# Fitting a minibinder to a DsrH/TusB family protein

The surface we are looking at ran along one helix of the target, where greasy side chains sat between acidic ones, and continued onto neighbouring strands and a loop. The target was a DsrH/TusB family sulfur metabolism protein from unclassified Psychrosphaera, possibly just one domain of it. Every structure and binding effect I describe was computed; nothing was measured.

The target sequence: MTTTNSLHILFTSDQWNNVKQLLSSGDKVVFTQDAVYRLPTIKPIDNISFFARELDCSARHIRENEHFEMINDLQWVEFCESANNILSW

The starting minibinder, 91 residues long: GDRVRFFFHRGNNAALARGEVAGRTYLFLATVDRERVNPDGTVTVEVIARDRNTDDLYYFDATVPLSQLAPDADVYVDIDLPPDLERLRRR

The two are predicted to dock like this:
Amino acid sequence: MTTTNSLHILFTSDQWNNVKQLLSSGDKVVFTQDAVYRLPTIKPIDNISFFARELDCSARHIRENEHFEMINDLQWVEFCESANNILSW
Amino acid sequence: GDRVRFFFHRGNNAALARGEVAGRTYLFLATVDRERVNPDGTVTVEVIARDRNTDDLYYFDATVPLSQLAPDADVYVDIDLPPDLERLRRR
């Protein structure tokens, strides 16, 4: 059995409610493309880390807030490379 | 030119691949938005290539038929690499 944390990548704004139901402690969620439109209303979830690609936020005028971290493209590639399991939405 | 093969697991919009270009090893990350279909029925696959030694990033696009990216199957997507990858660098 593979261990530990999944990386959830969201590409669209309408999948967040589905992803929320599948999160496990220690998971990371990266909002990309149109999914970043969910970030202004996102609420913290214990032991879940939220991230967004800087490029997508800039293009859509999404401001940073205390509930997620913007990541640059090097971090983005590193997140995908280091993940034990990647799920995309 | 050289070619890289990405393995997209069922339903995934992202895939990783490793390869070598001109003696340098790269990690490639391909992403696709299946909802953005080009007028000719293809989709754009955006690729970020990270040089594994320098962490320099290079960017390029490819197009594939939408039908090649069936969301209910595991699929391989072959993408031709640009011949001068280093000219595509962005920071």

The binder laid its strands across target residues D73 to E81, while one of its loops reached target F11 and S88. A script made replacements in the binder, always starting from the best design so far, which I'll call the incumbent. A mutant's replacements were carried forward only if it became the incumbent.

## D55L

Here's my read on D55L: probably a large loss in affinity. Binder D55 had rested against target L74, close to the like charge of target E78. Leucine should have removed that repulsion, yet the mutant could not be placed reliably on the target. The contacts don't explain this.

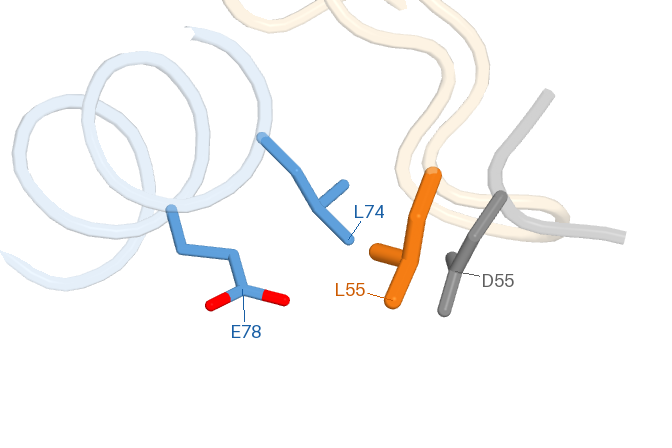
D55L laid onto the earlier pose near target L74 and E78, with the old side chain gray, the new one orange and target residues blue. The close-ups each come from a single predicted structure, whose polar contacts are dashed; the discussion ignores those that don't recur across predictions.

## A14D, L29F and Y59K

With A14D, L29F and Y59K, the modelled complex seemed far more loosely bound, and its arrangement was uncertain. Binder L29 had sat against target W76, V77 and C80, Y59 had hydrogen-bonded to target D73, and A14 had grazed target I9 and F11. Extra bulk, a lost aromatic ring or a charge beside greasy residues could each have been responsible.

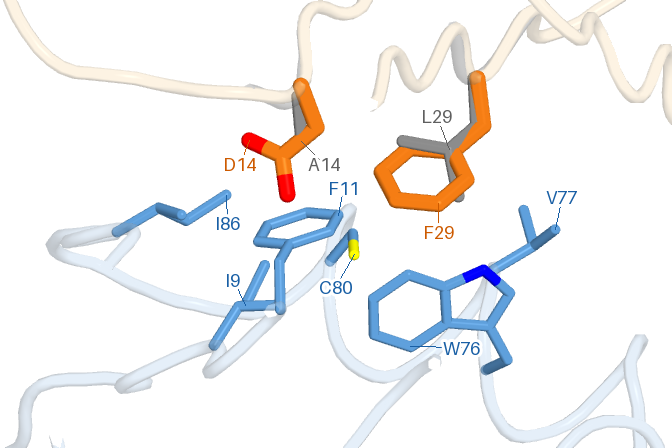
L29F and A14D laid onto the earlier pose, with target I9, F11, W76, V77 and C80.

## L27Y, V37P and V75D

The prediction placed L27Y, V37P and V75D below the incumbent. Tyrosine leaned on target E81 as leucine had, and the other two positions made no lasting target contact. Binder R36 gained a salt bridge to target D34, and packing on target W76 increased, but binder R18 lost its bridge to target E81. That loss may have outweighed the gains.

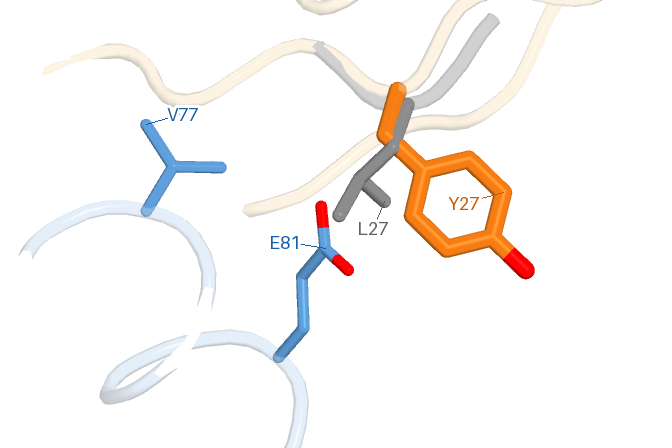
L27Y beside target V77 and E81.

## L27T

In the L27T mutant, the binder's predicted hold on the target was stronger, and this became the incumbent. Threonine kept the packing against target E81 and added a hydrogen bond to it. A short side chain bearing a hydroxyl presumably suited that carboxylate better than leucine did. Binder R50 also gained a salt bridge to target E78.

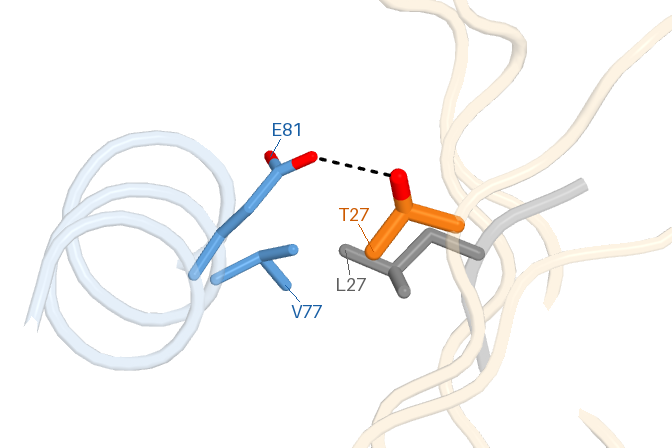
L27T beside target V77 and E81.

## L16H and Y59K

My summary for L16H and Y59K: a large predicted setback, with no trustworthy binding mode. Binder L16 had covered target C80 and E81, and histidine was a more polar substitute. Lysine could in principle pair with target D73, but lacked the ring that Y59 had laid against it. I can't divide the blame.

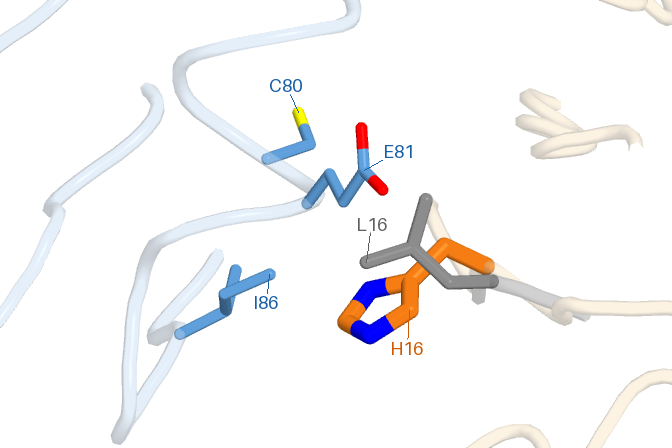
L16H near target C80, E81 and I86.

## H9N, N13A and R34Y

Together, H9N, N13A and R34Y were expected to weaken the complex greatly, and the model settled on no clear placement. Of these binder positions, only N13 had steadily touched the target, at F11 and S88. Alanine could still offer the backbone hydrogen bond to target S88, so reduced packing or an altered loop shape seems a likelier cause.

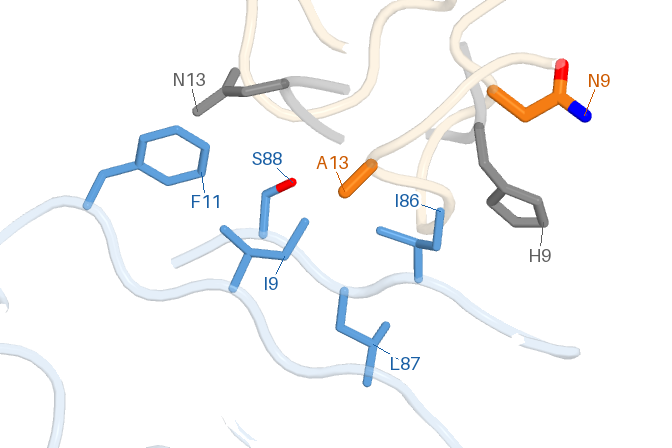
N13A and H9N laid onto the earlier pose, with target I9, F11 and S88.

## N12T, L29R and R91K

I read N12T, L29R and R91K as a probable large loss in affinity, with the docking left in doubt. Binder N12 had hydrogen-bonded to the backbone of target I86 and S88, whereas R91 had been peripheral. My suspect is L29R, which brought a charge to the greasy patch of target W76, V77 and C80, though it wasn't tested alone.

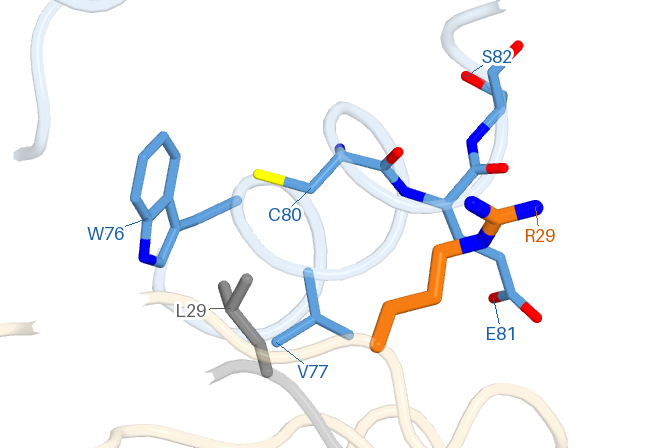
L29R laid onto the earlier pose, facing target W76, V77 and C80.

## R50D and R52A

With R50D and R52A, the complex seemed much looser in the prediction, which found no dependable pose. Both binder arginines had formed salt bridges with target E81, and R50 had also reached target E78 and lain across L74 and V77. Removing both positive charges and adding a negative one probably clashed with this acidic helix.

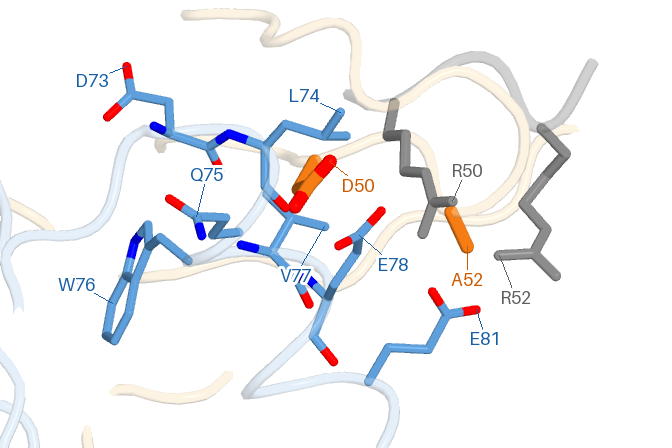
R50D and R52A laid onto the earlier pose, with target L74, V77, E78 and E81.

## N13F and R91Q

The calculation put N13F and R91Q above the incumbent, so both were carried forward. Phenylalanine preserved the packing on target F11 and S88 and the backbone hydrogen bond, while binder position 91 stayed marginal. Binder N12 gained a hydrogen bond to target S88, and I48 met target D73. The loop may have seated better, but neither replacement earned individual credit.

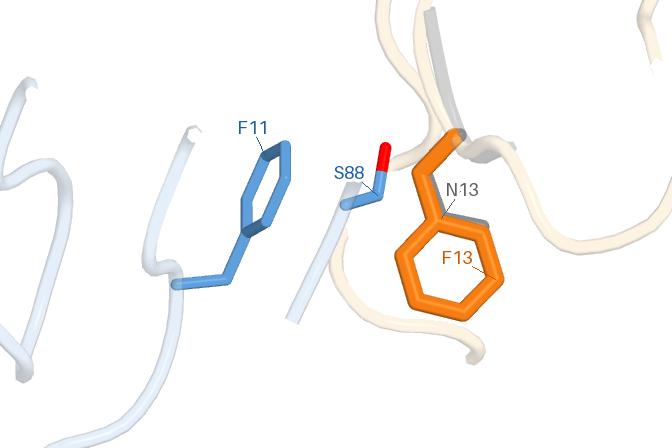
N13F beside target F11 and S88.

## L16Q, L29M and R34K

In the mutant with L16Q, L29M and R34K, the computed hold was far weaker and the binder's position unresolved. Both binder leucines had covered target C80, while R34 had no regular partner. Polar glutamine and flexible methionine may have made a poorer cover for that patch.

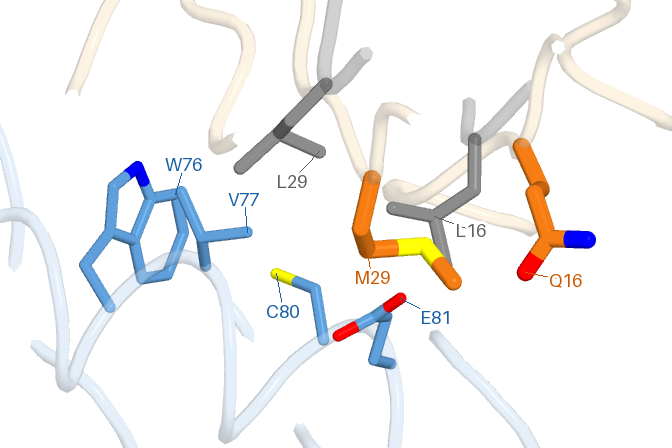
L29M and L16Q laid onto the earlier pose, with target W76, V77, C80 and E81.

## F13N and T27L

For F13N and T27L, the predicted verdict was a large setback. Both restored starting residues. Asparagine kept the contacts phenylalanine had made, but leucine, although it reached target V77, gave up the hydrogen bond to target E81. Binder N12 also lost a hydrogen bond to target S88. Given the single L27T mutant, losing threonine plausibly explained part of the drop.

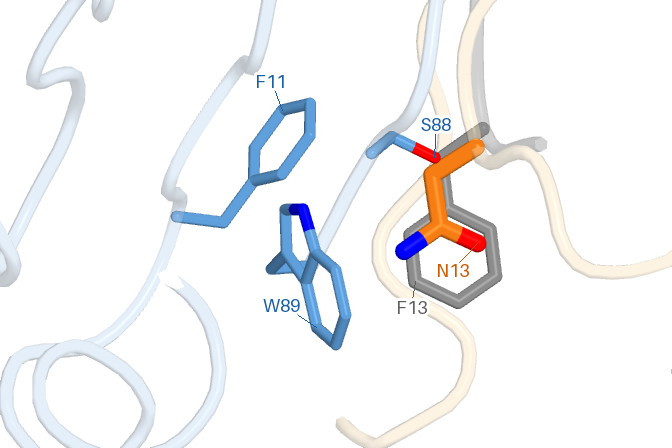
F13N beside target F11, S88 and W89.

## N12A

Note that N12A was expected to weaken the complex sharply, leaving no credible pose. Binder N12 had hydrogen-bonded to target S88 and to the backbone of target I86 and S88. Alanine's side chain cannot make such bonds, and I infer that this particular incumbent relied on them.

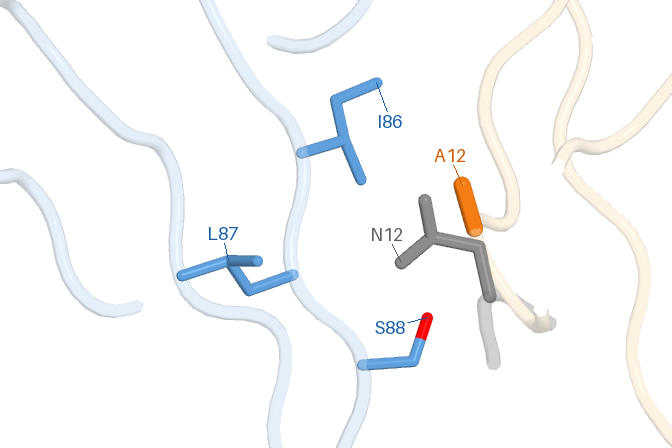
N12A laid onto the earlier pose, with target I86, L87 and S88.

## A14I

My read on A14I: probably no real difference in affinity, so the incumbent stayed. Alanine had only brushed target I9 and S88, whereas isoleucine packed against target I9 and W76. A larger hydrophobic side chain apparently fitted there, but the extra contact brought no clear predicted benefit.

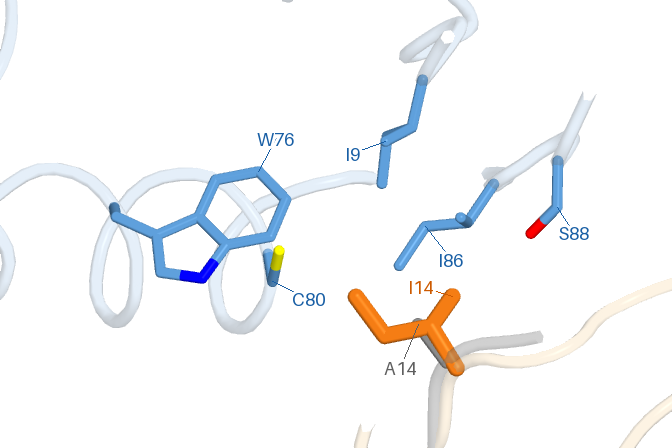
A14I among target I9, W76, C80, I86 and S88.

## A14Q and L29V

With A14Q and L29V, the computed complex seemed far less tightly bound, and its geometry was unreliable. Glutamine brought a polar group toward target I9. Valine, shorter than leucine, may have failed to span target W76, V77 and C80. Either could have hurt.

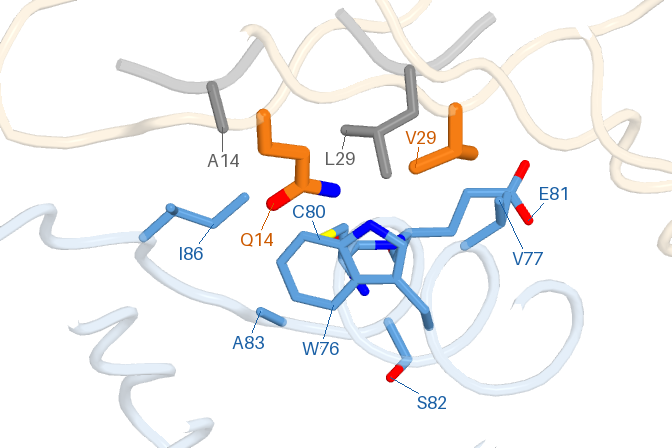
L29V and A14Q laid onto the earlier pose, with target W76, V77, C80 and I86.

## A14E, L16E and L57D

The model placed A14E, L16E and L57D far below the incumbent and could not dock the mutant convincingly. Binder L16 had touched target C80 and E81, L57 target D73 and L74, and A14 had lain near target I9. The new carboxylates probably traded greasy contact for repulsion from the acidic helix.

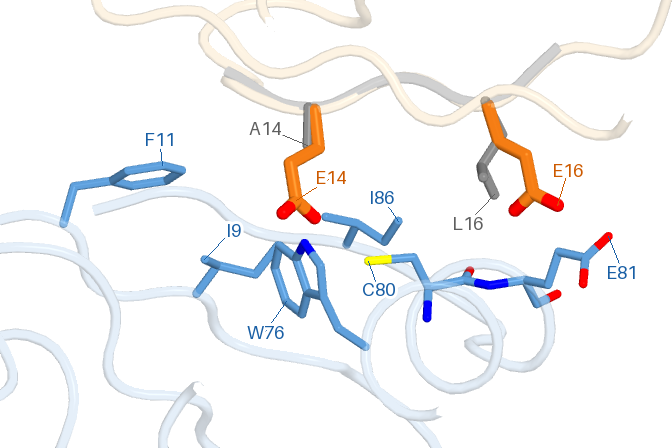
L16E and A14E laid onto the earlier pose, with target I9, F11, C80 and E81.

## I48M

In the I48M mutant, the binder's grip was predicted to be much weaker. Methionine kept isoleucine's contacts with target D73 and V77 and even added target W76, so the contacts don't account for the result. Perhaps the stiffer, branched isoleucine supported its strand better.

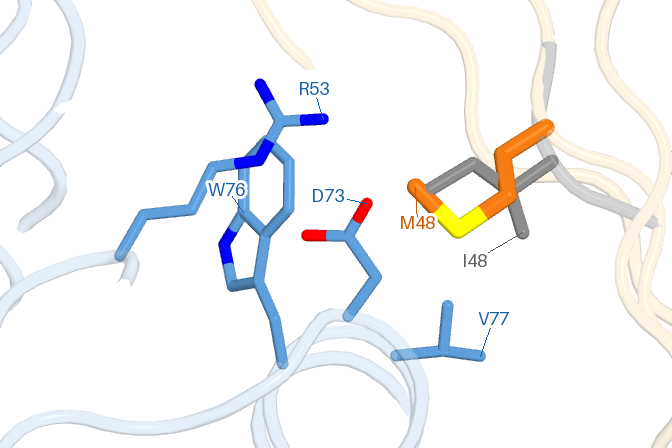
I48M among target R53, D73, W76 and V77.

## A14I, E35R and D55L

To sum up A14I, E35R and D55L: a predicted improvement, and a new incumbent. Binder I14 packed on target I9, R35 reached target D34 where glutamate had made no steady contact, and L55 touched target L74 without a charge near E78. Alone, A14I had been neutral and, in an earlier background, D55L strongly unfavorable. That makes E35R a tempting explanation, but it was never isolated.

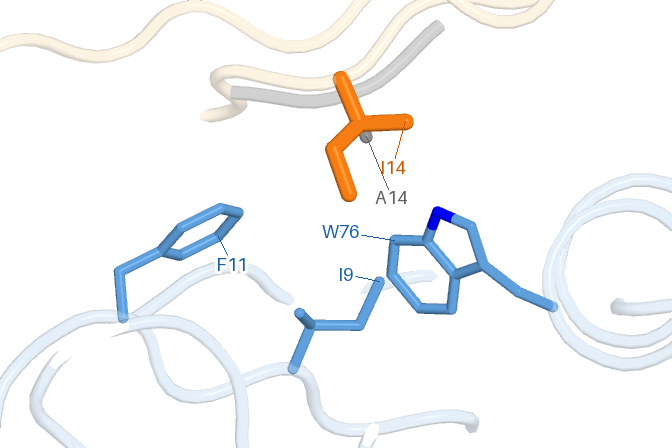
A14I beside target I9, F11 and W76.

## N12A, F13N and Q91R

The combination of N12A, F13N and Q91R was expected to strengthen the complex, and it took over as incumbent. Alanine surrendered the hydrogen bonds to target I86 and S88. However, binder F13 had by now been scarcely touching the target, and asparagine regained the packing on target F11 and the backbone bond to S88. Position 91 stayed clear, while binder D33 met target Q33 and R35 met target T12. These contacts may have made N12 dispensable here.

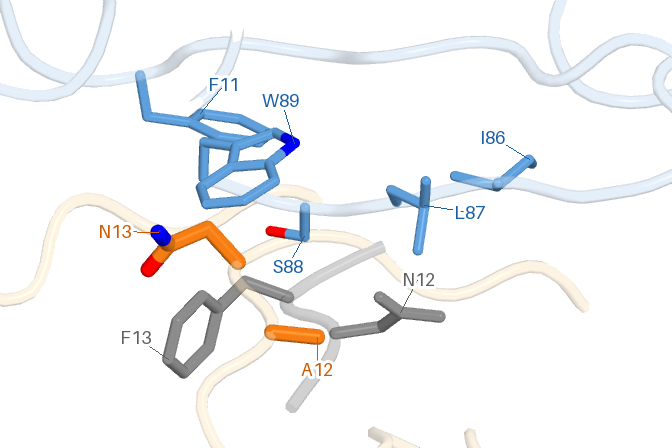
F13N and N12A with target F11, I86 and S88.

## L55N and L66Y

Here's how I read L55N and L66Y: probably a large loss in affinity. Binder position 55 only skimmed target L74 before and after, and position 66 had no steady contact, so the local contacts explain little. Farther off, binder I14 lost target F11 and R18 lost its salt bridge to target E81. Binder R91 paired with target D73, but also approached the like charge of target R53.

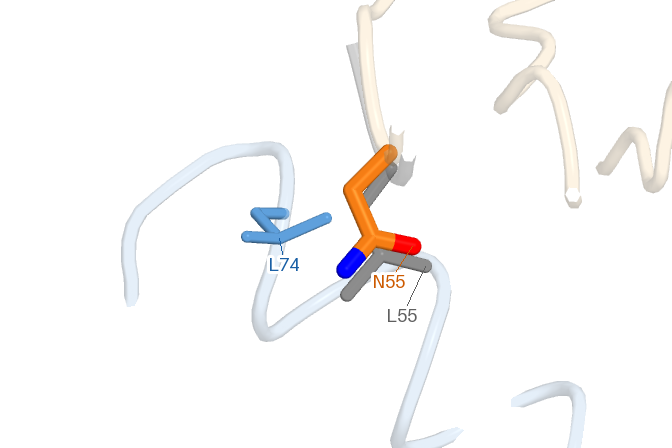
L55N beside target L74.

## What this target wants from a binder

The best design overall came from the N12A, F13N and Q91R mutant. It differed from the start by N12A, A14I, L27T, E35R and D55L, and its predicted binding was far better, with a confidently modelled interface.

Its sequence: GDRVRFFFHRGANIALARGEVAGRTYTFLATVDRRRVNPDGTVTVEVIARDRNTLDLYYFDATVPLSQLAPDADVYVDIDLPPDLERLRRR

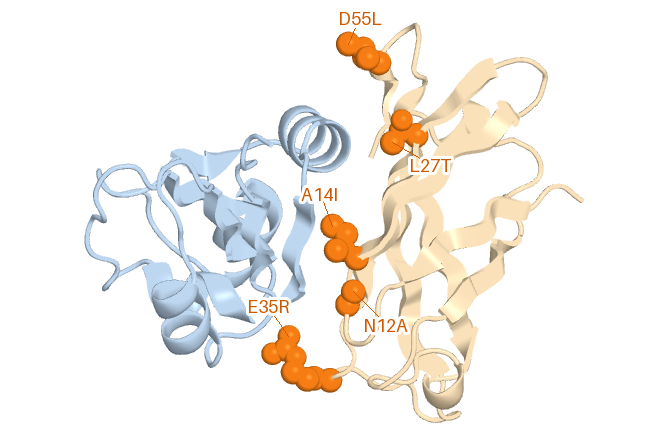
The whole final complex, with the target pale blue, the binder pale orange and side chains that differ from the start as orange spheres.

The predictions favored a hydrophobic centre: binder L16 and L29 over target C80, with L29 also on W76 and V77, flanked by binder I48 and L57 along the helix. Isoleucine at binder position 14 fitted against target I9, F11 and W76, though it was neutral alone. Every mutant that altered binder position 16, 29, 48 or 57 fared much worse, but only I48M was tested singly.

Around that centre, the predictions favored partners for the target's acids. Binder R18, R50 and R52 formed salt bridges with target E81, and T27, the clearest single gain, added a hydrogen bond. Binder Y59 hydrogen-bonded to target D73, and R35 paired with target D34. At the loop, binder position 13 supplied packing on target F11 and a backbone bond to S88, with asparagine or phenylalanine depending on context.

The predictions argued against adding acids opposite the helix, putting polar side chains on the greasy patch, and stripping away the arginines facing target E81. They also warned against judging a replacement in just one background: N12A and D55L were each strongly unfavorable alone, yet both belonged to the best design.